Scientist: The target is tRNA threonylcarbamoyladenosine biosynthesis protein TsaE, whose residues take no prefix: MNFGSHETTGPDQTRHIGNTLGKTLSGGEVLAITGDLGAGKTCLIQGIAQGLGIASSDITSPTFTLIHEHEGRIPLFHIDLYRLEKPTEVEAIGLEEYFSRDGVTAIEWAERATPLLPQNRVDITLSHEGGNNRRITITKKGEL

The starting antibody Fv, numbered sequentially along its heavy (H:) and light (L:) chains, is: VH: EVTLKESGPALVKPTQTLTLTCTFSGFSLSESNGEVGWIRQPPGKALEWLANILWADVEWYNPSLKNRLTISKDTSKNQVVLTMTNMDPVDTATYYCARWDNEGFDVWGQGTMVTVSS VL: DIQMTQSPSSLSASVGDRVTITCLASEDVDGRLAWYQQKPGKAPKLLIYAADNLESGVPSRFSGSGSGTDYTLTISSLQPEDFATYYCIQGFSSSLTFGGGTKVEIK

Predicted complex (target, then binder):
Amino acid sequence: MNFGSHETTGPDQTRHIGNTLGKTLSGGEVLAITGDLGAGKTCLIQGIAQGLGIASSDITSPTFTLIHEHEGRIPLFHIDLYRLEKPTEVEAIGLEEYFSRDGVTAIEWAERATPLLPQNRVDITLSHEGGNNRRITITKKGEL
Amino acid sequence: EVTLKESGPALVKPTQTLTLTCTFSGFSLSESNGEVGWIRQPPGKALEWLANILWADVEWYNPSLKNRLTISKDTSKNQVVLTMTNMDPVDTATYYCARWDNEGFDVWGQGTMVTVSS
Amino acid sequence: DIQMTQSPSSLSASVGDRVTITCLASEDVDGRLAWYQQKPGKAPKLLIYAADNLESGVPSRFSGSGSGTDYTLTISSLQPEDFATYYCIQGFSSSLTFGGGTKVEIK
Repeated sequence: MNFGSHETTGPDQTRHIGNTLGKTLSGGEVLAITGDLGAGKTCLIQGIAQGLGIASSDITSPTFTLIHEHEGRIPLFHIDLYRLEKPTEVEAIGLEEYFSRDGVTAIEWAERATPLLPQNRVDITLSHEGGNNRRITITKKGEL
Repeated sequence: EVTLKESGPALVKPTQTLTLTCTFSGFSLSESNGEVGWIRQPPGKALEWLANILWADVEWYNPSLKNRLTISKDTSKNQVVLTMTNMDPVDTATYYCARWDNEGFDVWGQGTMVTVSS
Repeated sequence: DIQMTQSPSSLSASVGDRVTITCLASEDVDGRLAWYQQKPGKAPKLLIYAADNLESGVPSRFSGSGSGTDYTLTISSLQPEDFATYYCIQGFSSSLTFGGGTKVEIK
């Protein structure tokens, strides 16, 4: 996994970082993805999907559906918590079911699920650096 | 094949509570991580979203109407129910239920016309 | 609430014309925008989801574009069956908001 801090100047570079990460995933990983609006979270997940052999066009930049399942060399469970404002709502959707499945769980707006996230996970933070520039920090949490 | 059908009264008196039932087939809320919503359209006017309900009993409401709306489901009957209290003639509209998928409201019922008058 | 301003409210066009319809959001909706077609007496039909993704079975003459607050539906060569009212919807906020609609009429 490409742990550490990465700087990007556009969506193609962000997808490339995601692609590099996706190629190293073996299943069971939880990717907790945080960052402000427009920071590139969905773009990063498009890259991760590419690394799993999933067409990046299958990962839409926004999603109206809360949970998407995709078939690749390992399954990808793409979850976007933006629509869920209350902790009880996040608990109700049963995120923990996905953590025990044999696939990769990628969670956008993961800060809304903090008390439910497994101790062993990958934290990914995206932030603006002015213009089209972004910083992507990939950190191991617990034991992978 | 996915289908949805609205049912309920065609005529409601002012101040009464409207109850509409959406009966659907070809998918299950619990098994498909499904979501169903209600939309209305007054004659000759734009579409107005009312409420959505998720398989996990998460409910979202149009904030201008939230004090008047309740959405619920009966998974065993493949039904979603909308209630709207204190009906007024301005609430005269065609009411639709529709499935929410990753494409948005991708399958719609035919709609049911509800007239509110004395 | 995010307001969706759709323009024009109506237009007249001939078969074969290129038609462009716009939606402006009062705040950034991050591409969480869909387009619908509605014919008189019928339920709406989804055309475009996530700003620029064509729904299955929709003819390729329909396309969507835009980002942030500005979104466009384009019909590259208008056909007789395309005379209808078109709506955008934003799905960014927890409350969904439709645009006011654009009626496309035969010239």

Colleague: Every structure and binding outcome here is computed, not measured.

Scientist: H:A56 sits in CDR-H2, with unknown contacts because the start has no reliable pose. Is binding gained or reduced with H:A56→V?

Colleague: Gained, in the prediction, making this the running best. Valine rests against A92 and I93, probably covering that hydrophobic helix surface better.

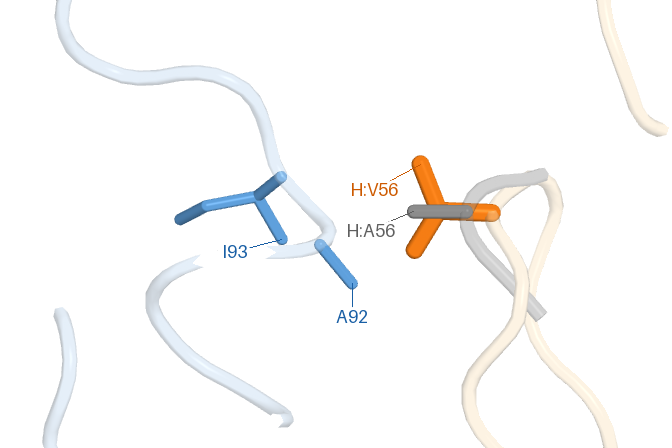
H:A56→V beside A92 and I93, with the old side chain gray, the new orange and target residues blue. The close-ups each come from a single predicted structure, whose polar contacts are dashed; the description keeps to bonds found in a majority of the models.

Scientist: If you tried H:V56→W against the same A92 and I93, what would you anticipate?

Colleague: A steep decline in predicted binding. No dependable pose emerges, suggesting that tryptophan is too bulky there.

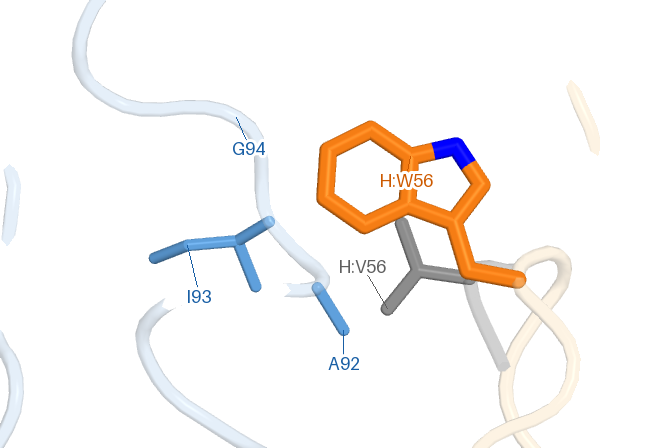
H:V56→W, laid onto the earlier pose, near A92, I93 and G94.

Scientist: H:S32 in CDR-H1 makes no consistent contact. How does H:S32→E fare against the running best?

Colleague: Far better, as modelled, and it is carried forward. Glutamate lies against I67 and hydrogen-bonds to Y98, while H:W55 reaches I93 and L:R32 bonds to the T63 backbone. These gains apparently outweigh the like charge of nearby E69.

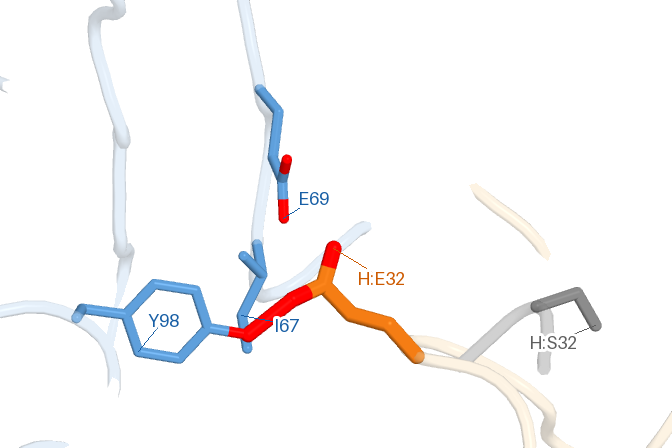
H:S32→E near I67, E69 and Y98, with the old binder laid onto the new pose.

Scientist: H:E32 meets I67 and Y98, L:G31 in CDR-L1 grazes P62, and L:F92 in CDR-L3 touches L37, Y82 and W109. Is H:E32→V/L:G31→L/L:F92→M harmful or helpful?

Colleague: Helpful, by prediction, so all three join the running best. Valine keeps I67, leucine covers P62, and methionine retains only W109. H:N33 and H:W100 gain hydrogen bonds to the L66 and F64 backbones, respectively. Relieving repulsion from E69 may contribute, but no substitution can be credited alone.

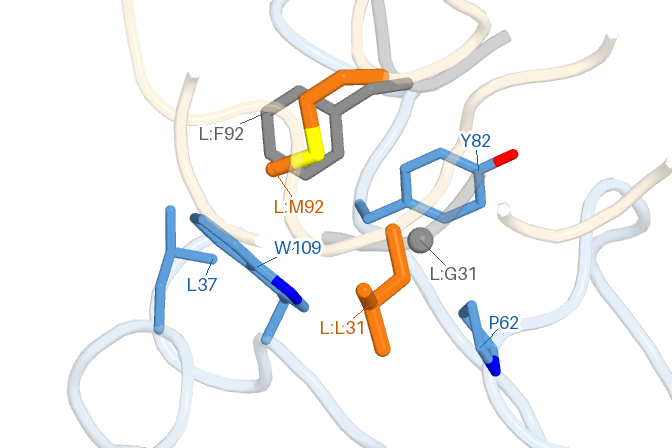
L:F92→M and L:G31→L with L37, P62, Y82 and W109.

Scientist: H:G104 in CDR-H3 just brushes F64. If H:G104→E were the only difference, would binding remain the same?

Colleague: No, it is predicted to fall sharply. Glutamate finds no stable partner, H:W100 loses F64, and H:N33 loses its L66 bond. A side chain here may distort the loop.

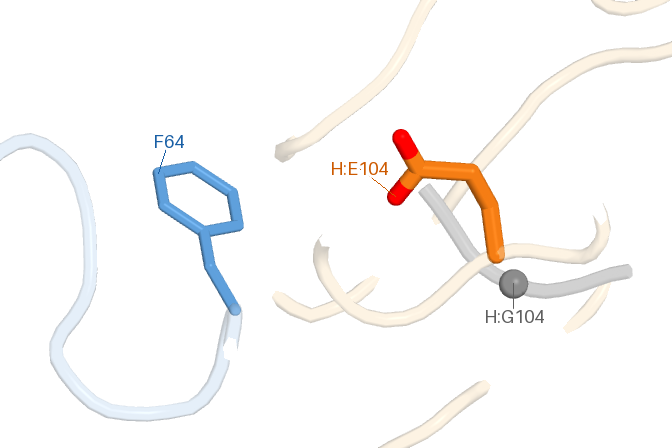
H:G104→E near F64.

Scientist: H:D101, also in CDR-H3, skims F64 and T65. Is binding gained or reduced with H:D101→Y?

Colleague: Reduced, in the model. Tyrosine only grazes T65. H:N102 and H:E103 settle against F64, but H:W100 loses it, which may be a poor exchange.

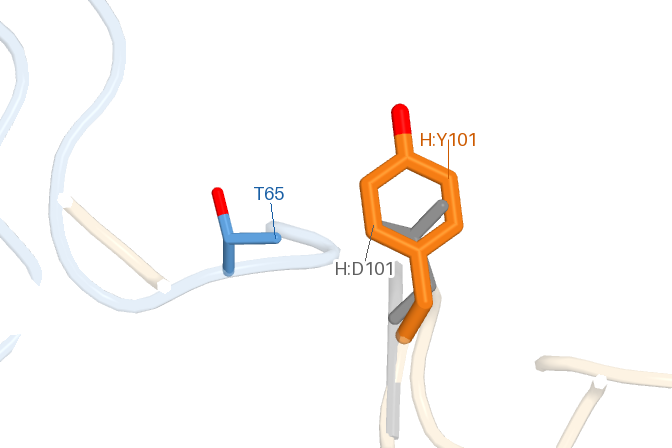
H:D101→Y near T65.

Scientist: L:L33 in CDR-L1 hardly reaches F64. What would you anticipate from L:L33→V?

Colleague: Essentially no change in computed binding. Valine is equally peripheral, which probably explains the tolerance. Leucine stays.

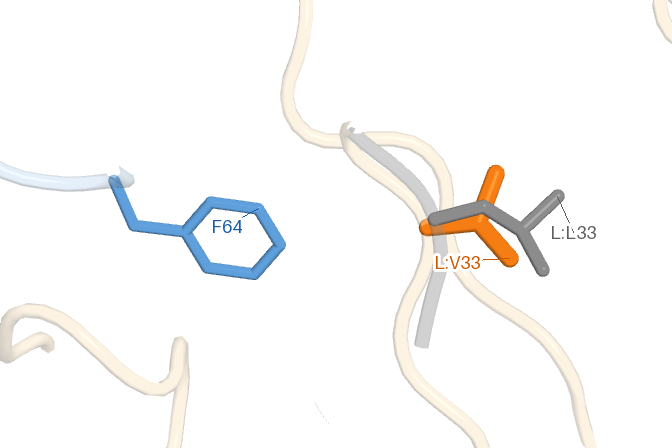
L:L33→V near F64.

Scientist: H:N102 in CDR-H3 leans on T63 and hydrogen-bonds to T60, T65 and the backbones of F64 and T65. How does H:N102→E fare?

Colleague: About equally, as predicted, so asparagine remains. Glutamate makes only a backbone-to-backbone bond with F64. The contacts don't explain why the losses cost so little.

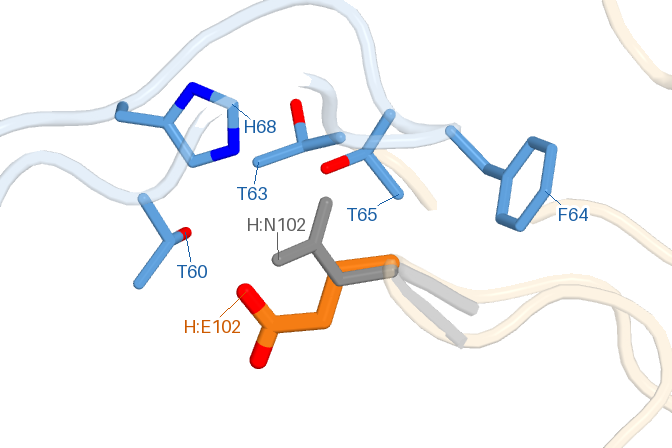
H:N102→E with T60, T63, F64, T65 and H68.

Scientist: H:E103 brushes F64. In CDR-L1, L:D28 touches L37, while L:R32 lies against P62, F64 and Y82, bonds to the T63 backbone and salt-bridges D80. Is H:E103→G/L:D28→E/L:R32→H harmful or helpful?

Colleague: Very harmful, by prediction. The first two positions keep their contacts, but histidine holds only F64, and H:W100 stops packing there. Losing arginine's reach and charge is a plausible cause, though this variant doesn't isolate it.

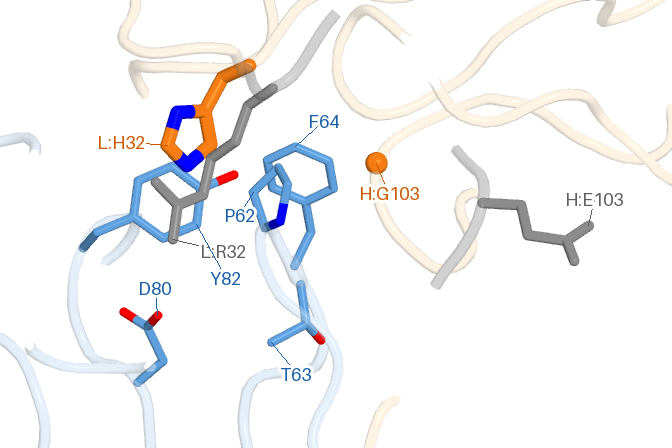
L:R32→H and H:E103→G with P62, T63, F64, D80 and Y82.

Scientist: H:E35 in CDR-H1 forms a salt bridge with R83. With only H:E35→Q, would binding remain the same?

Colleague: No, modelled binding drops greatly. Glutamine bonds to the F64 backbone instead, the pose shifts, and H:W55 and H:V56 leave I93. The side chains are similar in size, so the charge probably anchors the pose.

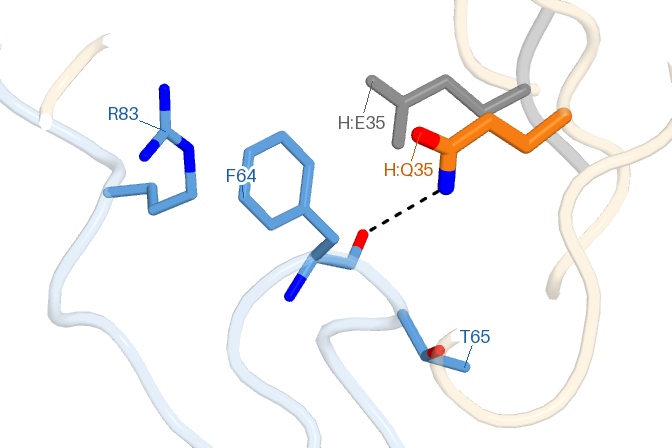
H:E35→Q with F64, T65 and R83.

Scientist: H:E103 has only its glancing contact with F64. Is binding gained or reduced with H:E103→T?

Colleague: Neither; the prediction is about level, and glutamate stays. Threonine also skims F64. H:N102 loses bonds to the F64 and T65 backbones, again suggesting that they are dispensable.

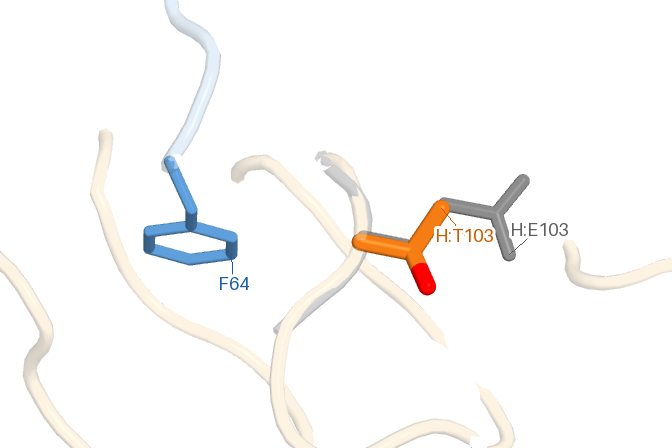
H:E103→T near F64.

Scientist: Back at H:G104, on the fringe of F64, what would you anticipate from H:G104→Y?

Colleague: A large predicted decline. Tyrosine makes no lasting contact, and H:N33 and H:W100 lose their bonds to L66 and F64, as with glutamate. Such different side chains doing similar damage suggests a need for glycine's size or flexibility.

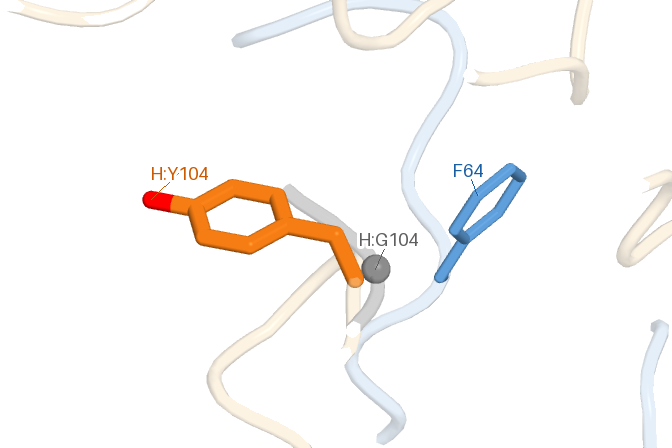
H:G104→Y near F64.

Scientist: H:N33 in CDR-H1 touches T65 and I67 and bonds to the L66 and I67 backbones. H:W100 in CDR-H3 holds F64 and R83, and L:R32 reaches from P62 to D80 and Y82. How does H:N33→F/H:W100→E/L:R32→W fare?

Colleague: Far worse, in the model, with no trustworthy pose. Removing a hydrogen-bonding amide, an aromatic surface and a positive charge together probably dismantles the core, though their shares can't be separated.

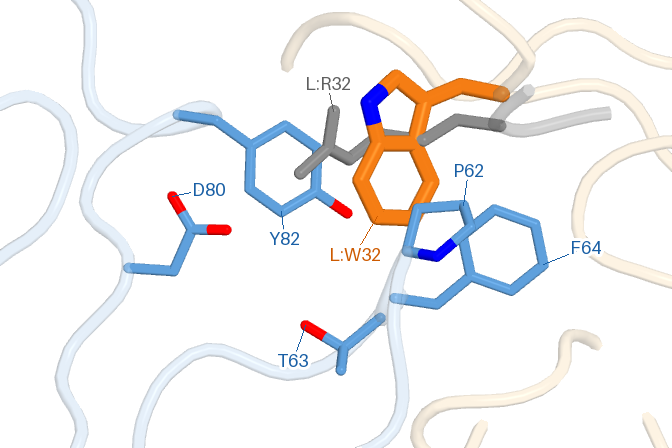
L:R32→W, laid onto the earlier pose, with P62, T63, F64, D80 and Y82.

Scientist: L:R32 pairs with D80, the backbone of L:G91 in CDR-L3 bonds to Y82, and L:M92 rests on W109. Is L:R32→S/L:G91→R/L:M92→V harmful or helpful?

Colleague: Strongly harmful to predicted binding. Serine keeps only F64, the new arginine presses against R83, and valine trades W109 for Y82. The lost salt bridge and repulsion between the arginines could both contribute.

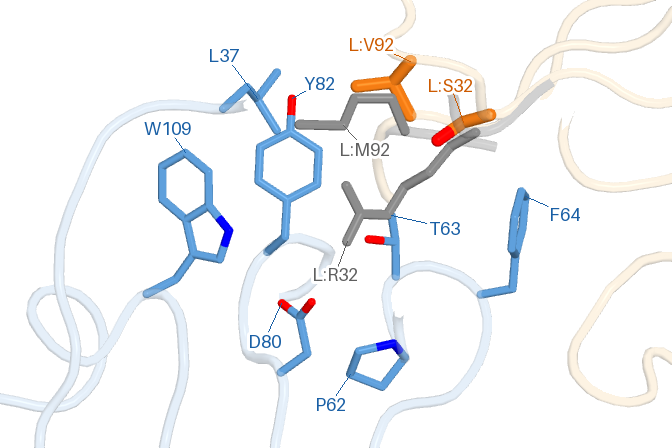
L:R32→S and L:M92→V with L37, P62, T63, F64, D80, Y82 and W109.

Scientist: H:V58 in CDR-H2 sits against E89. If H:V58→K were the only difference, would binding hold steady?

Colleague: No, it is expected to fall steeply. Lysine touches L84 and salt-bridges E85 and E89, yet H:W60 loses L84, H:W55 loses I93, and H:N33 loses its L66 bond. The new charge pairs seemingly can't repay the disturbed packing.

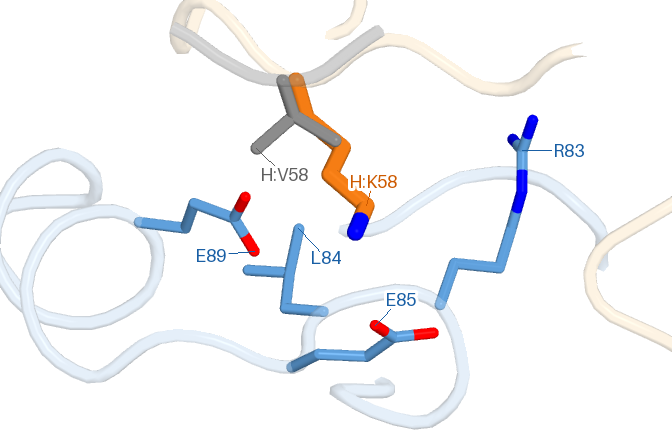
H:V58→K near R83, L84, E85 and E89, with the old binder laid onto the new pose.

Scientist: L:M92 supplies the contact with W109. Is binding gained or reduced with L:M92→G?

Colleague: Reduced, by prediction. Its backbone bonds to Y82 in place of L:G91, the W109 contact disappears, and L:R32 loses its T63 bond. A sizeable hydrophobic side chain probably steadies this region.

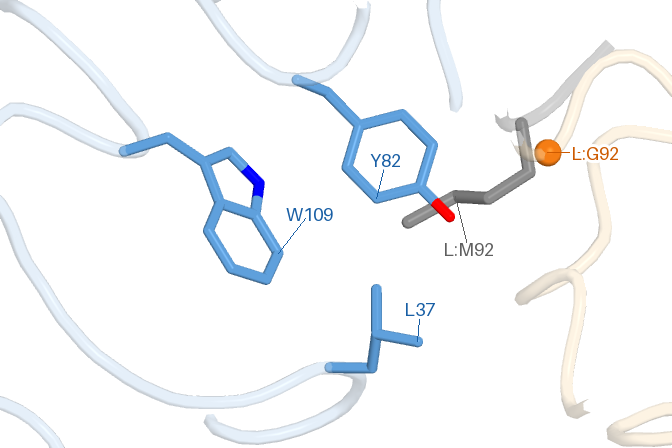
L:M92→G with L37, Y82 and W109.

Scientist: Which design ranks highest overall?

Colleague: The one carrying H:S32→V/H:A56→V/L:G31→L/L:F92→M, which has a confidently modelled interface and is predicted to bind far better than the start: VH: EVTLKESGPALVKPTQTLTLTCTFSGFSLSEVNGEVGWIRQPPGKALEWLANILWVDVEWYNPSLKNRLTISKDTSKNQVVLTMTNMDPVDTATYYCARWDNEGFDVWGQGTMVTVSS VL: DIQMTQSPSSLSASVGDRVTITCLASEDVDLRLAWYQQKPGKAPKLLIYAADNLESGVPSRFSGSGSGTDYTLTISSLQPEDFATYYCIQGMSSSLTFGGGTKVEIK

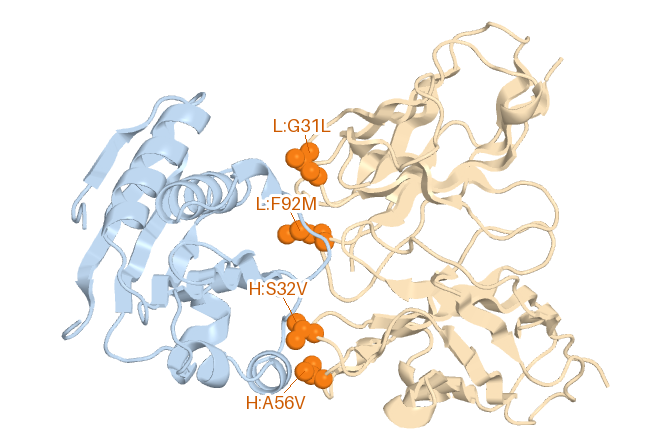
The final complex, target pale blue and binder pale orange, with side chains that differ from the start as orange spheres.

Scientist: What does this target want from a binder?

Colleague: The predictions favor a close fit around the target's F64 loop, with aromatic H:W100 against F64 and the amide of H:N33 near the L66 backbone. Complementary charges accompany it: acidic H:E35 for R83 and long, basic L:R32 for D80. Of these positions, only H:E35 is tested alone.

They also favor moderately sized hydrophobic side chains: H:V56 on A92 and I93, H:V32 on I67, L:L31 on P62 and L:M92 on W109. H:W55 adds broad packing on L66, I67 and I93, as H:W60 does on R83, L84 and E89.

L:L33, H:N102 and H:E103 tolerate the single substitutions tried. The predictions argue against great bulk at H:V56, lysine at H:V58, tyrosine at H:D101, replacing H:G104, neutralizing H:E35 or stripping the side chain from L:M92.